Biochemist: The target is the periplasmic divalent cation tolerance protein from Pseudomonadota.

Target sequence: MHSQYIQLQVTVNDRKLAEQLIRALLQKRLIACGQCLPKMDSYYQWQGKIAIDEEYLLLLKTRRQHYQAAEQMIIKHHPYETPEIIATDIAVGHKAYLTWIQDET

Starting nanobody sequence: QVQLQESGGGLVQAGGSLRLSCAVSGITSSKYVVYWYRQAPGKQRELVAIIFIEGVTEYADSAKGRFTISRDNTKNTVYLQMDNLKPEDTAVYYCNALAGRRNYWGQGTQVTVSS

Predicted structure:
Amino acid sequence: MHSQYIQLQVTVNDRKLAEQLIRALLQKRLIACGQCLPKMDSYYQWQGKIAIDEEYLLLLKTRRQHYQAAEQMIIKHHPYETPEIIATDIAVGHKAYLTWIQDET
Amino acid sequence: QVQLQESGGGLVQAGGSLRLSCAVSGITSSKYVVYWYRQAPGKQRELVAIIFIEGVTEYADSAKGRFTISRDNTKNTVYLQMDNLKPEDTAVYYCNALAGRRNYWGQGTQVTVSS
């Protein structure tokens, strides 16, 4: 059973890029809301070693029906070859807030 | 290897124009963001303009209306057209490309605006 509401999680390596991605998605009404969290350390496997980079995590609220279009837009604007773009279901939420997500997307 | 080469700097009188170029080599795609920064003596480096992968642009307040950033993906070159130059625009101008997970810097080009 899948919620109609999802939160996308996207990482980027530059704050100005994060701002541009959020603005582009909002302008196309592919998301209702985006947060850019403070700079963080990302640890990951790369070419047989553990790499550490500074990144920003974006939290984006939208409806499930917009996932594919949002993903394509993020890919087009993202300098990574394989960017982190994943979604989780919003299992429950404040009714007025969820209605607002529907109204703004 | 990814390399950036700035050119087009020089001495110009106030009110004049210069066009800076940032030639990007060693990248096989157009998936890179380019930033122009400048640094005057004794000051911190400051952002001037950004051009994103899909061509959207952003400008610092000090550059709006006078500077134009553009890109030619067939030449892998980004330009900064600087019009109505002022003495306070005097600085070393640097381009920076964000490609993949890394930033690449040019060595800078001097712009000097005389009154």
């Amino acid at each position: 059973m899948h919620s109609q509401y999802i939160q996308l999680q996207v990482t980027v390596n530059d704050r100005k890029l994060a701002e541009q991605l959020i603005r582009a998605l909002l302008q196309k009404r592919l998301i209702a809301c985006g947060q850019c969290l403070p700079k963080m350390d990302s640890y990951y496997q790369w070419q047989g070693k553990i790499a550490i980079d500074e990144e920003y995590l974006l939290l984006l609220k939208t409806r499930r029906q917009h996932y594919q279009a949002a993903e394509q837009m993020i890919i087009k604007h993202h300098p990574y070859e394989t960017p982190e773009i994943i979604a989780t279901d919003i299992a429950v939420g404040h009714k007025a807030y969820l209605t607002w997500i529907q109204d703004e997307t | 290897q990814v390399q950036l080469q700035e050119s087009g700097g020089g001495l110009v009188q106030a009110g004049g124009s210069l066009r800076l170029s940032c030639a990007v080599s060693g990248i096989t795609s157009s998936k890179y963001v380019v930033y122009w920064y400048r640094q005057a003596p004794g000051k911190q480096r400051e952002l001037v303009a950004i051009i994103f992968i899909e061509g959207v642009t952003e400008y610092a307040d000090s550059a709006k209306g006078r500077f134009t950033i553009s890109r030619d993906n067939t030449k892998n070159t980004v330009y900064l057209q600087m019009d109505n130059l002022k003495p306070e625009d005097t600085a070393v101008y640097y381009c920076n490309a964000l490609a993949g997970r890394r930033n690449y810097w040019g060595q800078g080009t001097q712009v000097t605006v005389s009154s």

Structural biologist: All the structures and outcomes here are computed predictions, untested by experiment.

Biochemist: Numbering sequentially along each chain, what does R to Y at binder position 101 do?

Structural biologist: R101, in CDR3, lies against target Y44 and Y80 and forms salt bridges with D53 and E55. The mutant ranks lower, so the starting design remains the running best. Tyrosine touches target W46 and Y80, but those aromatic contacts probably cannot repay the lost charge pairing.

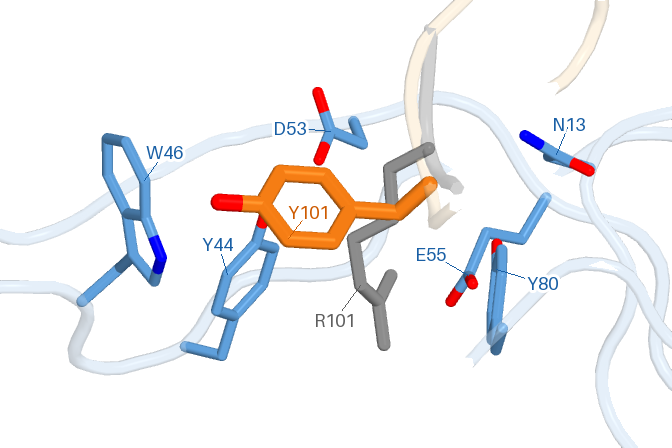
R to Y at position 101 near target Y44, W46, D53, E55 and Y80, with the old side chain gray, the new one orange and target residues blue. Only one of the repeated predictions is pictured each time, with dashes for its possible hydrogen bonds; the text counts only contacts that most of the models share.

Biochemist: What about V to I at position 33?

Structural biologist: V33, in CDR1, makes no consistent contact with the target. The replacement is predicted to be advantageous and joins the running best. Isoleucine reaches target L17, its extra carbon plausibly closing a hydrophobic gap. Elsewhere, binder R101 gains a hydrogen bond to target Y80, while binder Y35 stops resting against target D14.

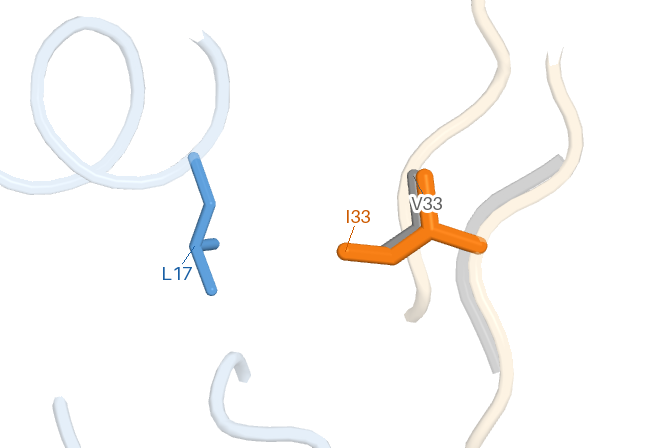
V to I at position 33, beside target L17.

Biochemist: And Y to I at position 35?

Structural biologist: Y35, in CDR1, hydrogen-bonds to target D14. This mutant comes out behind in the prediction. Isoleucine only grazes D14, presumably because it is shorter and has no hydroxyl. Binder R101 also loses its hydrogen bond to target Y80, and its salt bridge with target D53 passes to binder R102.

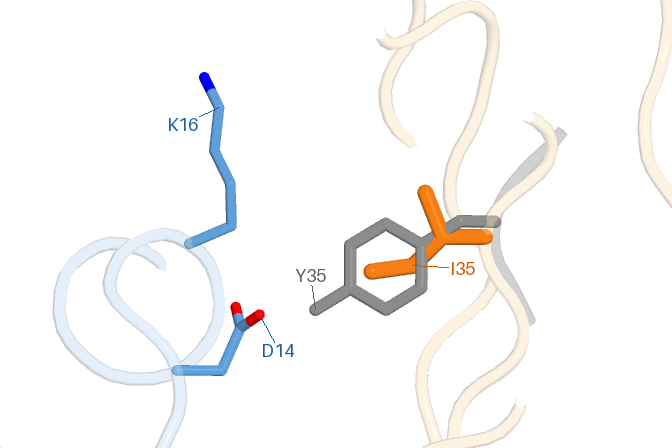
Y to I at position 35, with target D14 and K16.

Biochemist: How does G to P at position 100 fare?

Structural biologist: The backbone of G100, in CDR3, hydrogen-bonds to target N13. Proline is predicted to be severely damaging. The binder can no longer be placed reliably, so there are no new contacts to read. Proline restricts the backbone and lacks an amide hydrogen, either of which could upset this loop.

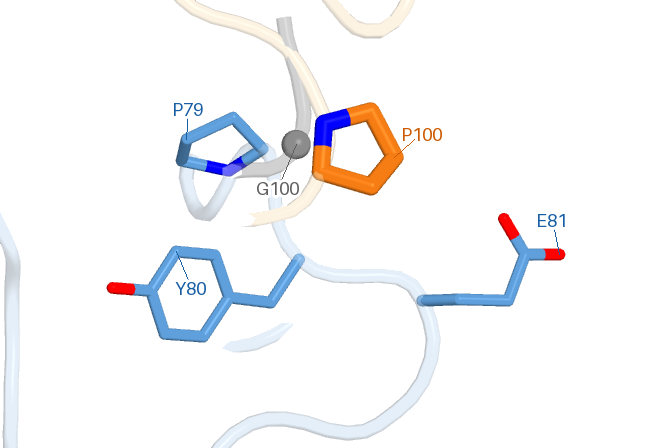
G to P at position 100, with target P79, Y80 and E81.

Biochemist: What does R to Y at position 101 do with I33 in place?

Structural biologist: Here the arginine has its original contacts plus the hydrogen bond to target Y80. The mutant ranks below the running best. Tyrosine only leans against Y80, again suggesting that target D53 and E55 favor a positive partner.

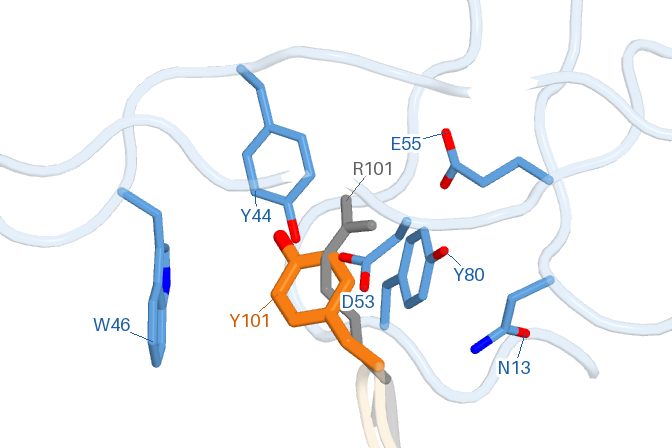
R to Y at position 101, with target Y44, D53, E55 and Y80.

Biochemist: What happens with F to I at position 52?

Structural biologist: F52, in CDR2, lies across target K16, L17 and Q20, all on a helix. The mutant is predicted to bind far more weakly. Isoleucine keeps only Q20, probably because a smaller, branched side chain cannot cover the same surface as a flat ring.

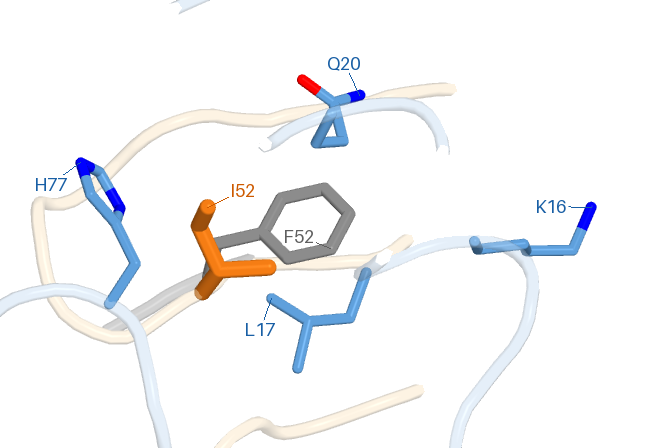
F to I at position 52, with target K16, L17 and Q20.

Biochemist: And N to R at position 103?

Structural biologist: N103, in CDR3, has no stable partner on the target. Arginine comes out ahead in the prediction and is carried forward with I33. It forms a salt bridge with target D14. That pairing may help, though this comparison cannot separate gaining arginine from losing asparagine.

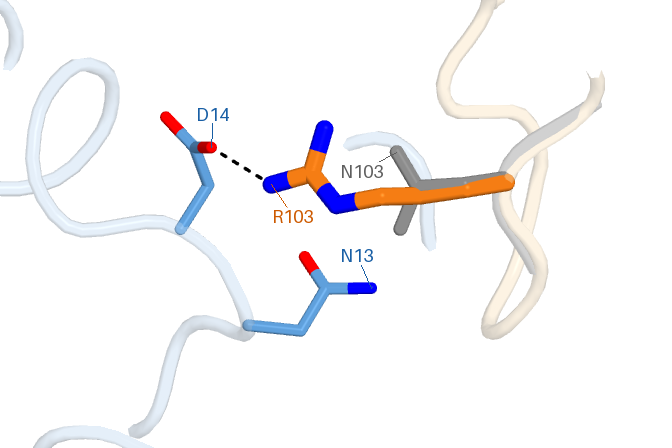
N to R at position 103, beside target N13 and D14.

Biochemist: What about I to N at position 33?

Structural biologist: I33 rests against target L17. This mutant ranks far lower, so isoleucine stays. Asparagine hardly reaches L17, and its polar amide is probably a poor match for leucine. Binder L47 also replaces binder E58 in lying against target K16, and binder R101 loses its hydrogen bond to target Y80.

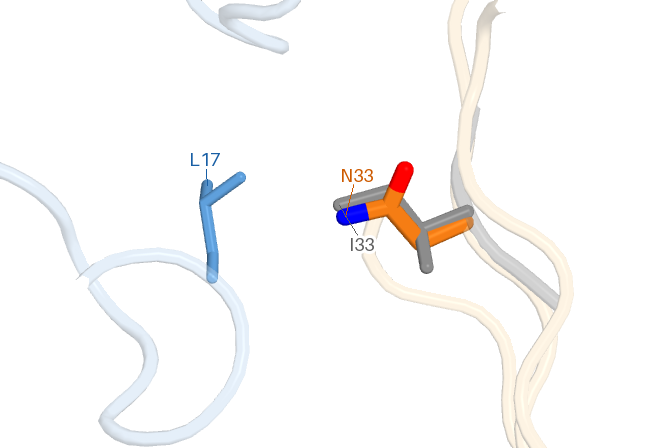
I to N at position 33, beside target L17.

Biochemist: How about K to R at position 31?

Structural biologist: K31, in CDR1, hydrogen-bonds to the target backbone at I75, H78 and Y80. The replacement is predicted to be tolerated, with no clear gain, so lysine stays. Arginine keeps the bonds to I75 and H78, suggesting that either long, positive donor suits these carbonyls.

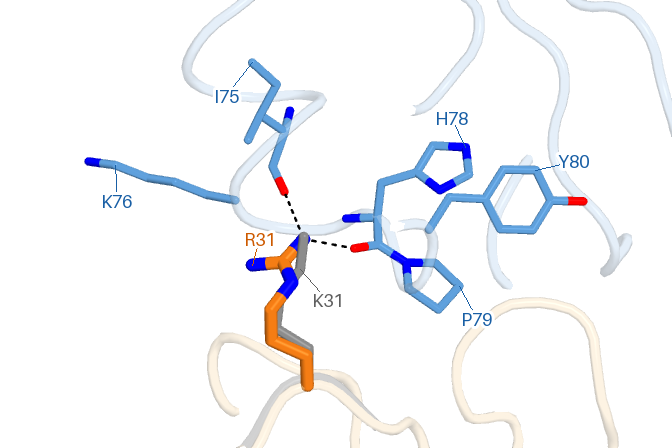
K to R at position 31, with target I75, H78 and Y80.

Biochemist: What comes of F to H at position 52?

Structural biologist: The phenylalanine covers target K16, L17 and Q20. Histidine comes out far behind, and the prediction gives no trustworthy arrangement of the complex. Contacts therefore cannot explain it, but a smaller, more polar ring may lack the hydrophobic surface needed here.

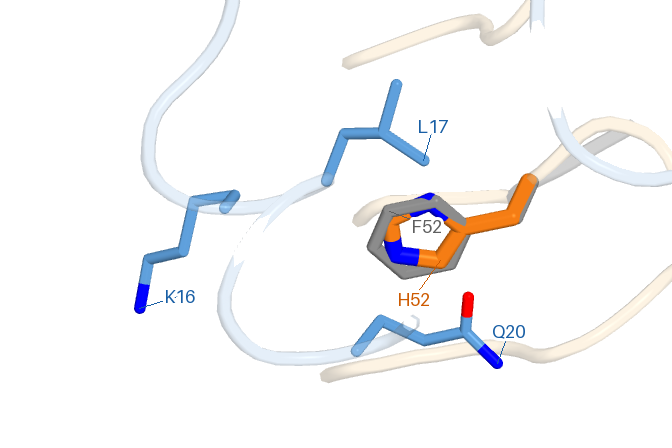
F to H at position 52, laid onto the earlier design's pose, with target K16, L17 and Q20.

Biochemist: And E to Y at position 54?

Structural biologist: E54, in CDR2, sits against target K76 and H77. Tyrosine is predicted to be damaging. It keeps H77 but loses K76, perhaps because the ring is too bulky to settle against both.

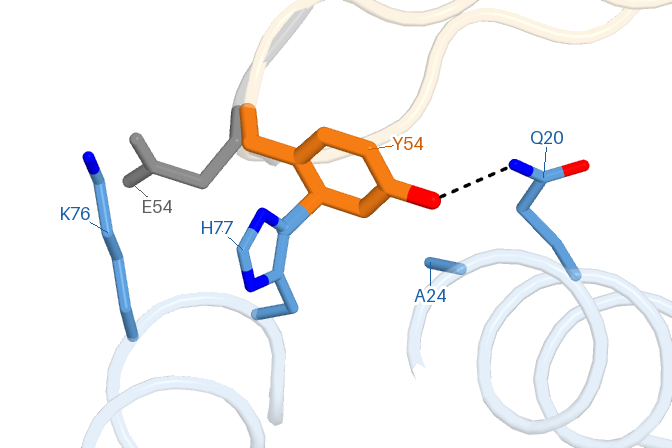
E to Y at position 54, with target K76 and H77.

Biochemist: What does Y to E at position 35 do?

Structural biologist: In the running best, Y35 both touches target D14 and hydrogen-bonds to it. The mutant is predicted to bind much more weakly. Glutamate puts a negative charge near that aspartate, so repulsion probably compounds the lost bond. Binder R101 also loses its salt bridge with target D53 and its hydrogen bond to Y80.

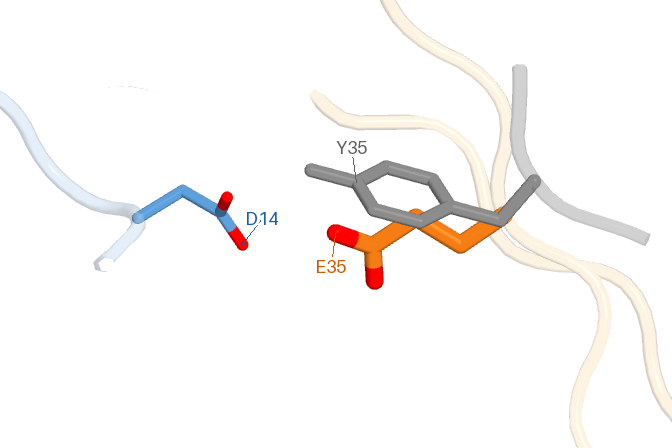
Y to E at position 35, beside target D14.

Biochemist: How does E to V at position 54 fare?

Structural biologist: The glutamate touches target K76 and H77. This mutant ranks higher and becomes the running best, keeping I33 and R103. Valine touches the same residues, so the contacts alone don't explain the gain. A compact nonpolar side chain may fit better than tyrosine and cost less to shield from water than glutamate.

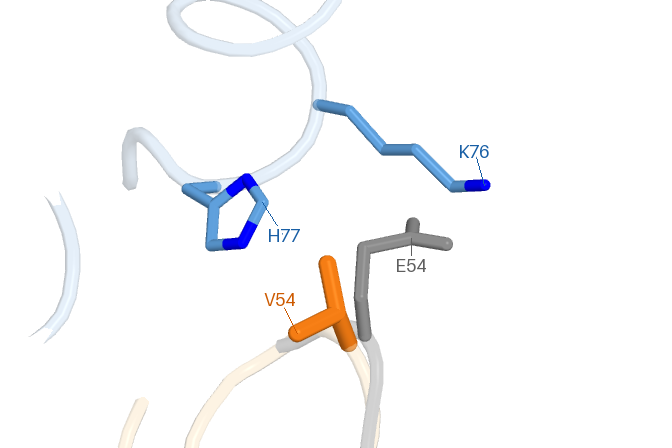
E to V at position 54, with target K76 and H77.

Biochemist: What about I to H at position 53?

Structural biologist: I53, in CDR2, nestles against target H78 and P79. The mutant comes out behind in the prediction. Histidine instead touches target H77 and hydrogen-bonds to the backbone of K76. That bond apparently does not make up for the nonpolar fit against H78 and P79.

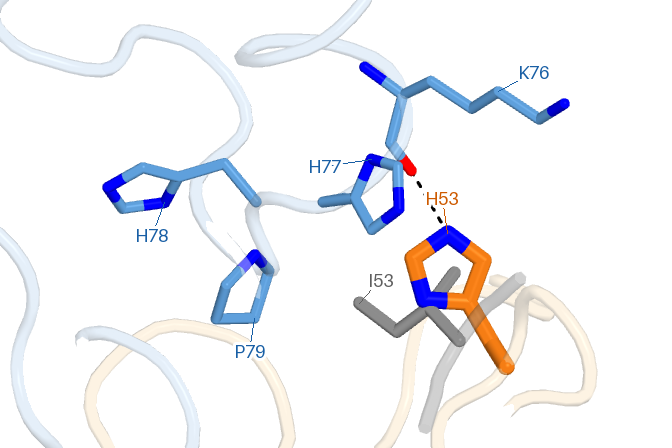
I to H at position 53, with target K76, H77, H78 and P79.

Biochemist: And R to T at position 103?

Structural biologist: R103 pairs with target D14 and hydrogen-bonds to the backbone of N13. The mutant ranks about level, and arginine stays. Threonine holds no lasting contact, so the salt bridge seems dispensable. Changes elsewhere may compensate: binder Y35 now touches target K16, and binder E58 is no longer near the like-charged target E19.

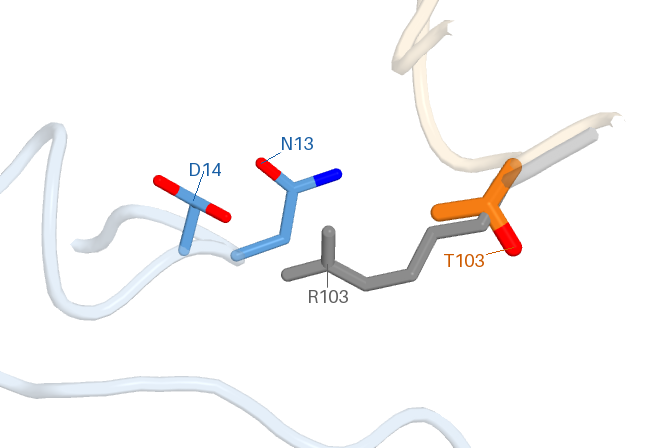
R to T at position 103, beside target N13 and D14.

Biochemist: What does F to I at position 52 do now that V54 and R103 are present?

Structural biologist: F52 still spans target K16, L17 and Q20. The replacement is again predicted to be very damaging. Isoleucine retains only Q20, and a new hydrogen bond from binder E58 to that glutamine apparently cannot offset the lost coverage.

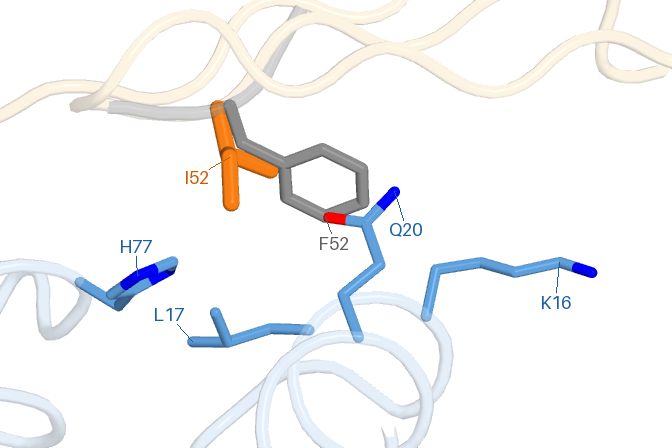
F to I at position 52, with target K16, L17 and Q20.

Biochemist: What happens with G to S at position 100?

Structural biologist: G100 bonds through its backbone to target N13. The prediction is essentially unchanged, so glycine stays. Serine makes the same hydrogen bond, suggesting there is room for a small side chain provided the backbone is undisturbed.

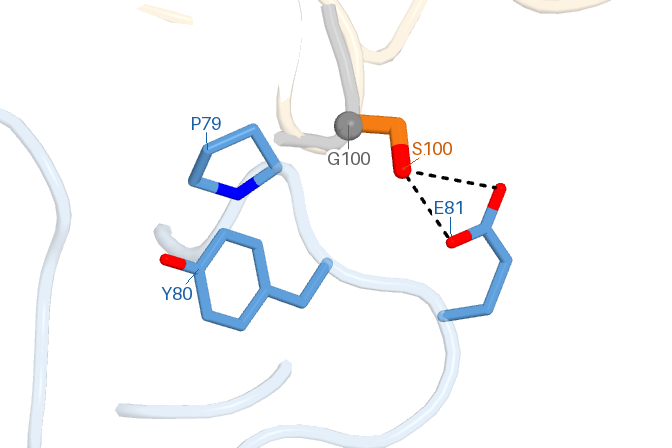
G to S at position 100, with target P79, Y80 and E81.

Biochemist: How about V to T at position 56?

Structural biologist: V56, in CDR2, rests on target Q20. Threonine is predicted to be tolerated, ranking about the same, and is not adopted. It hydrogen-bonds to Q20 instead, apparently an even trade between similarly shaped side chains.

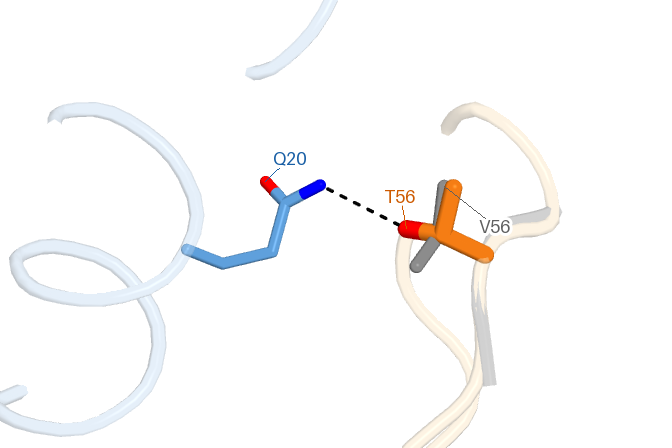
V to T at position 56, beside target Q20.

Biochemist: Which design is best overall?

Structural biologist: The one carrying V to I at position 33, E to V at position 54 and N to R at position 103. It ranks far higher than the start, and its interface is predicted with confidence.

Final sequence: QVQLQESGGGLVQAGGSLRLSCAVSGITSSKYIVYWYRQAPGKQRELVAIIFIVGVTEYADSAKGRFTISRDNTKNTVYLQMDNLKPEDTAVYYCNALAGRRRYWGQGTQVTVSS

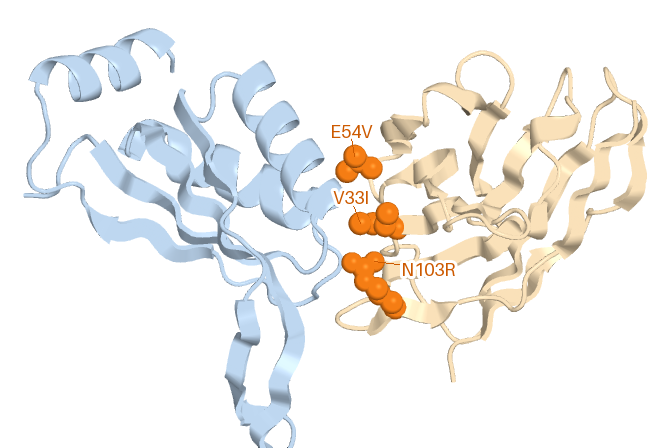
The whole final complex, with the target pale blue, the binder pale orange and side chains that differ from the start as orange spheres.

Biochemist: So what does this target want from a binder?

Structural biologist: The predictions favor nonpolar side chains in CDR1 and CDR2: phenylalanine at binder position 52 across target K16, L17 and Q20, isoleucine at 33 against L17, isoleucine at 53 against H78 and P79, and a compact valine at 54 against K76 and H77.

Among polar contacts, they favor tyrosine at binder position 35 for target D14, arginine at 101 for D53 and E55, lysine or arginine at 31 for the target backbone, and glycine or serine at 100 for the backbone bond to N13. Position 103 accepts arginine or threonine, and 56 valine or threonine.

They weigh most heavily against isoleucine or histidine at 52, asparagine at 33, glutamate at 35 and proline at 100. Isoleucine at 35, histidine at 53 and tyrosine at 54 or 101 are also disfavored.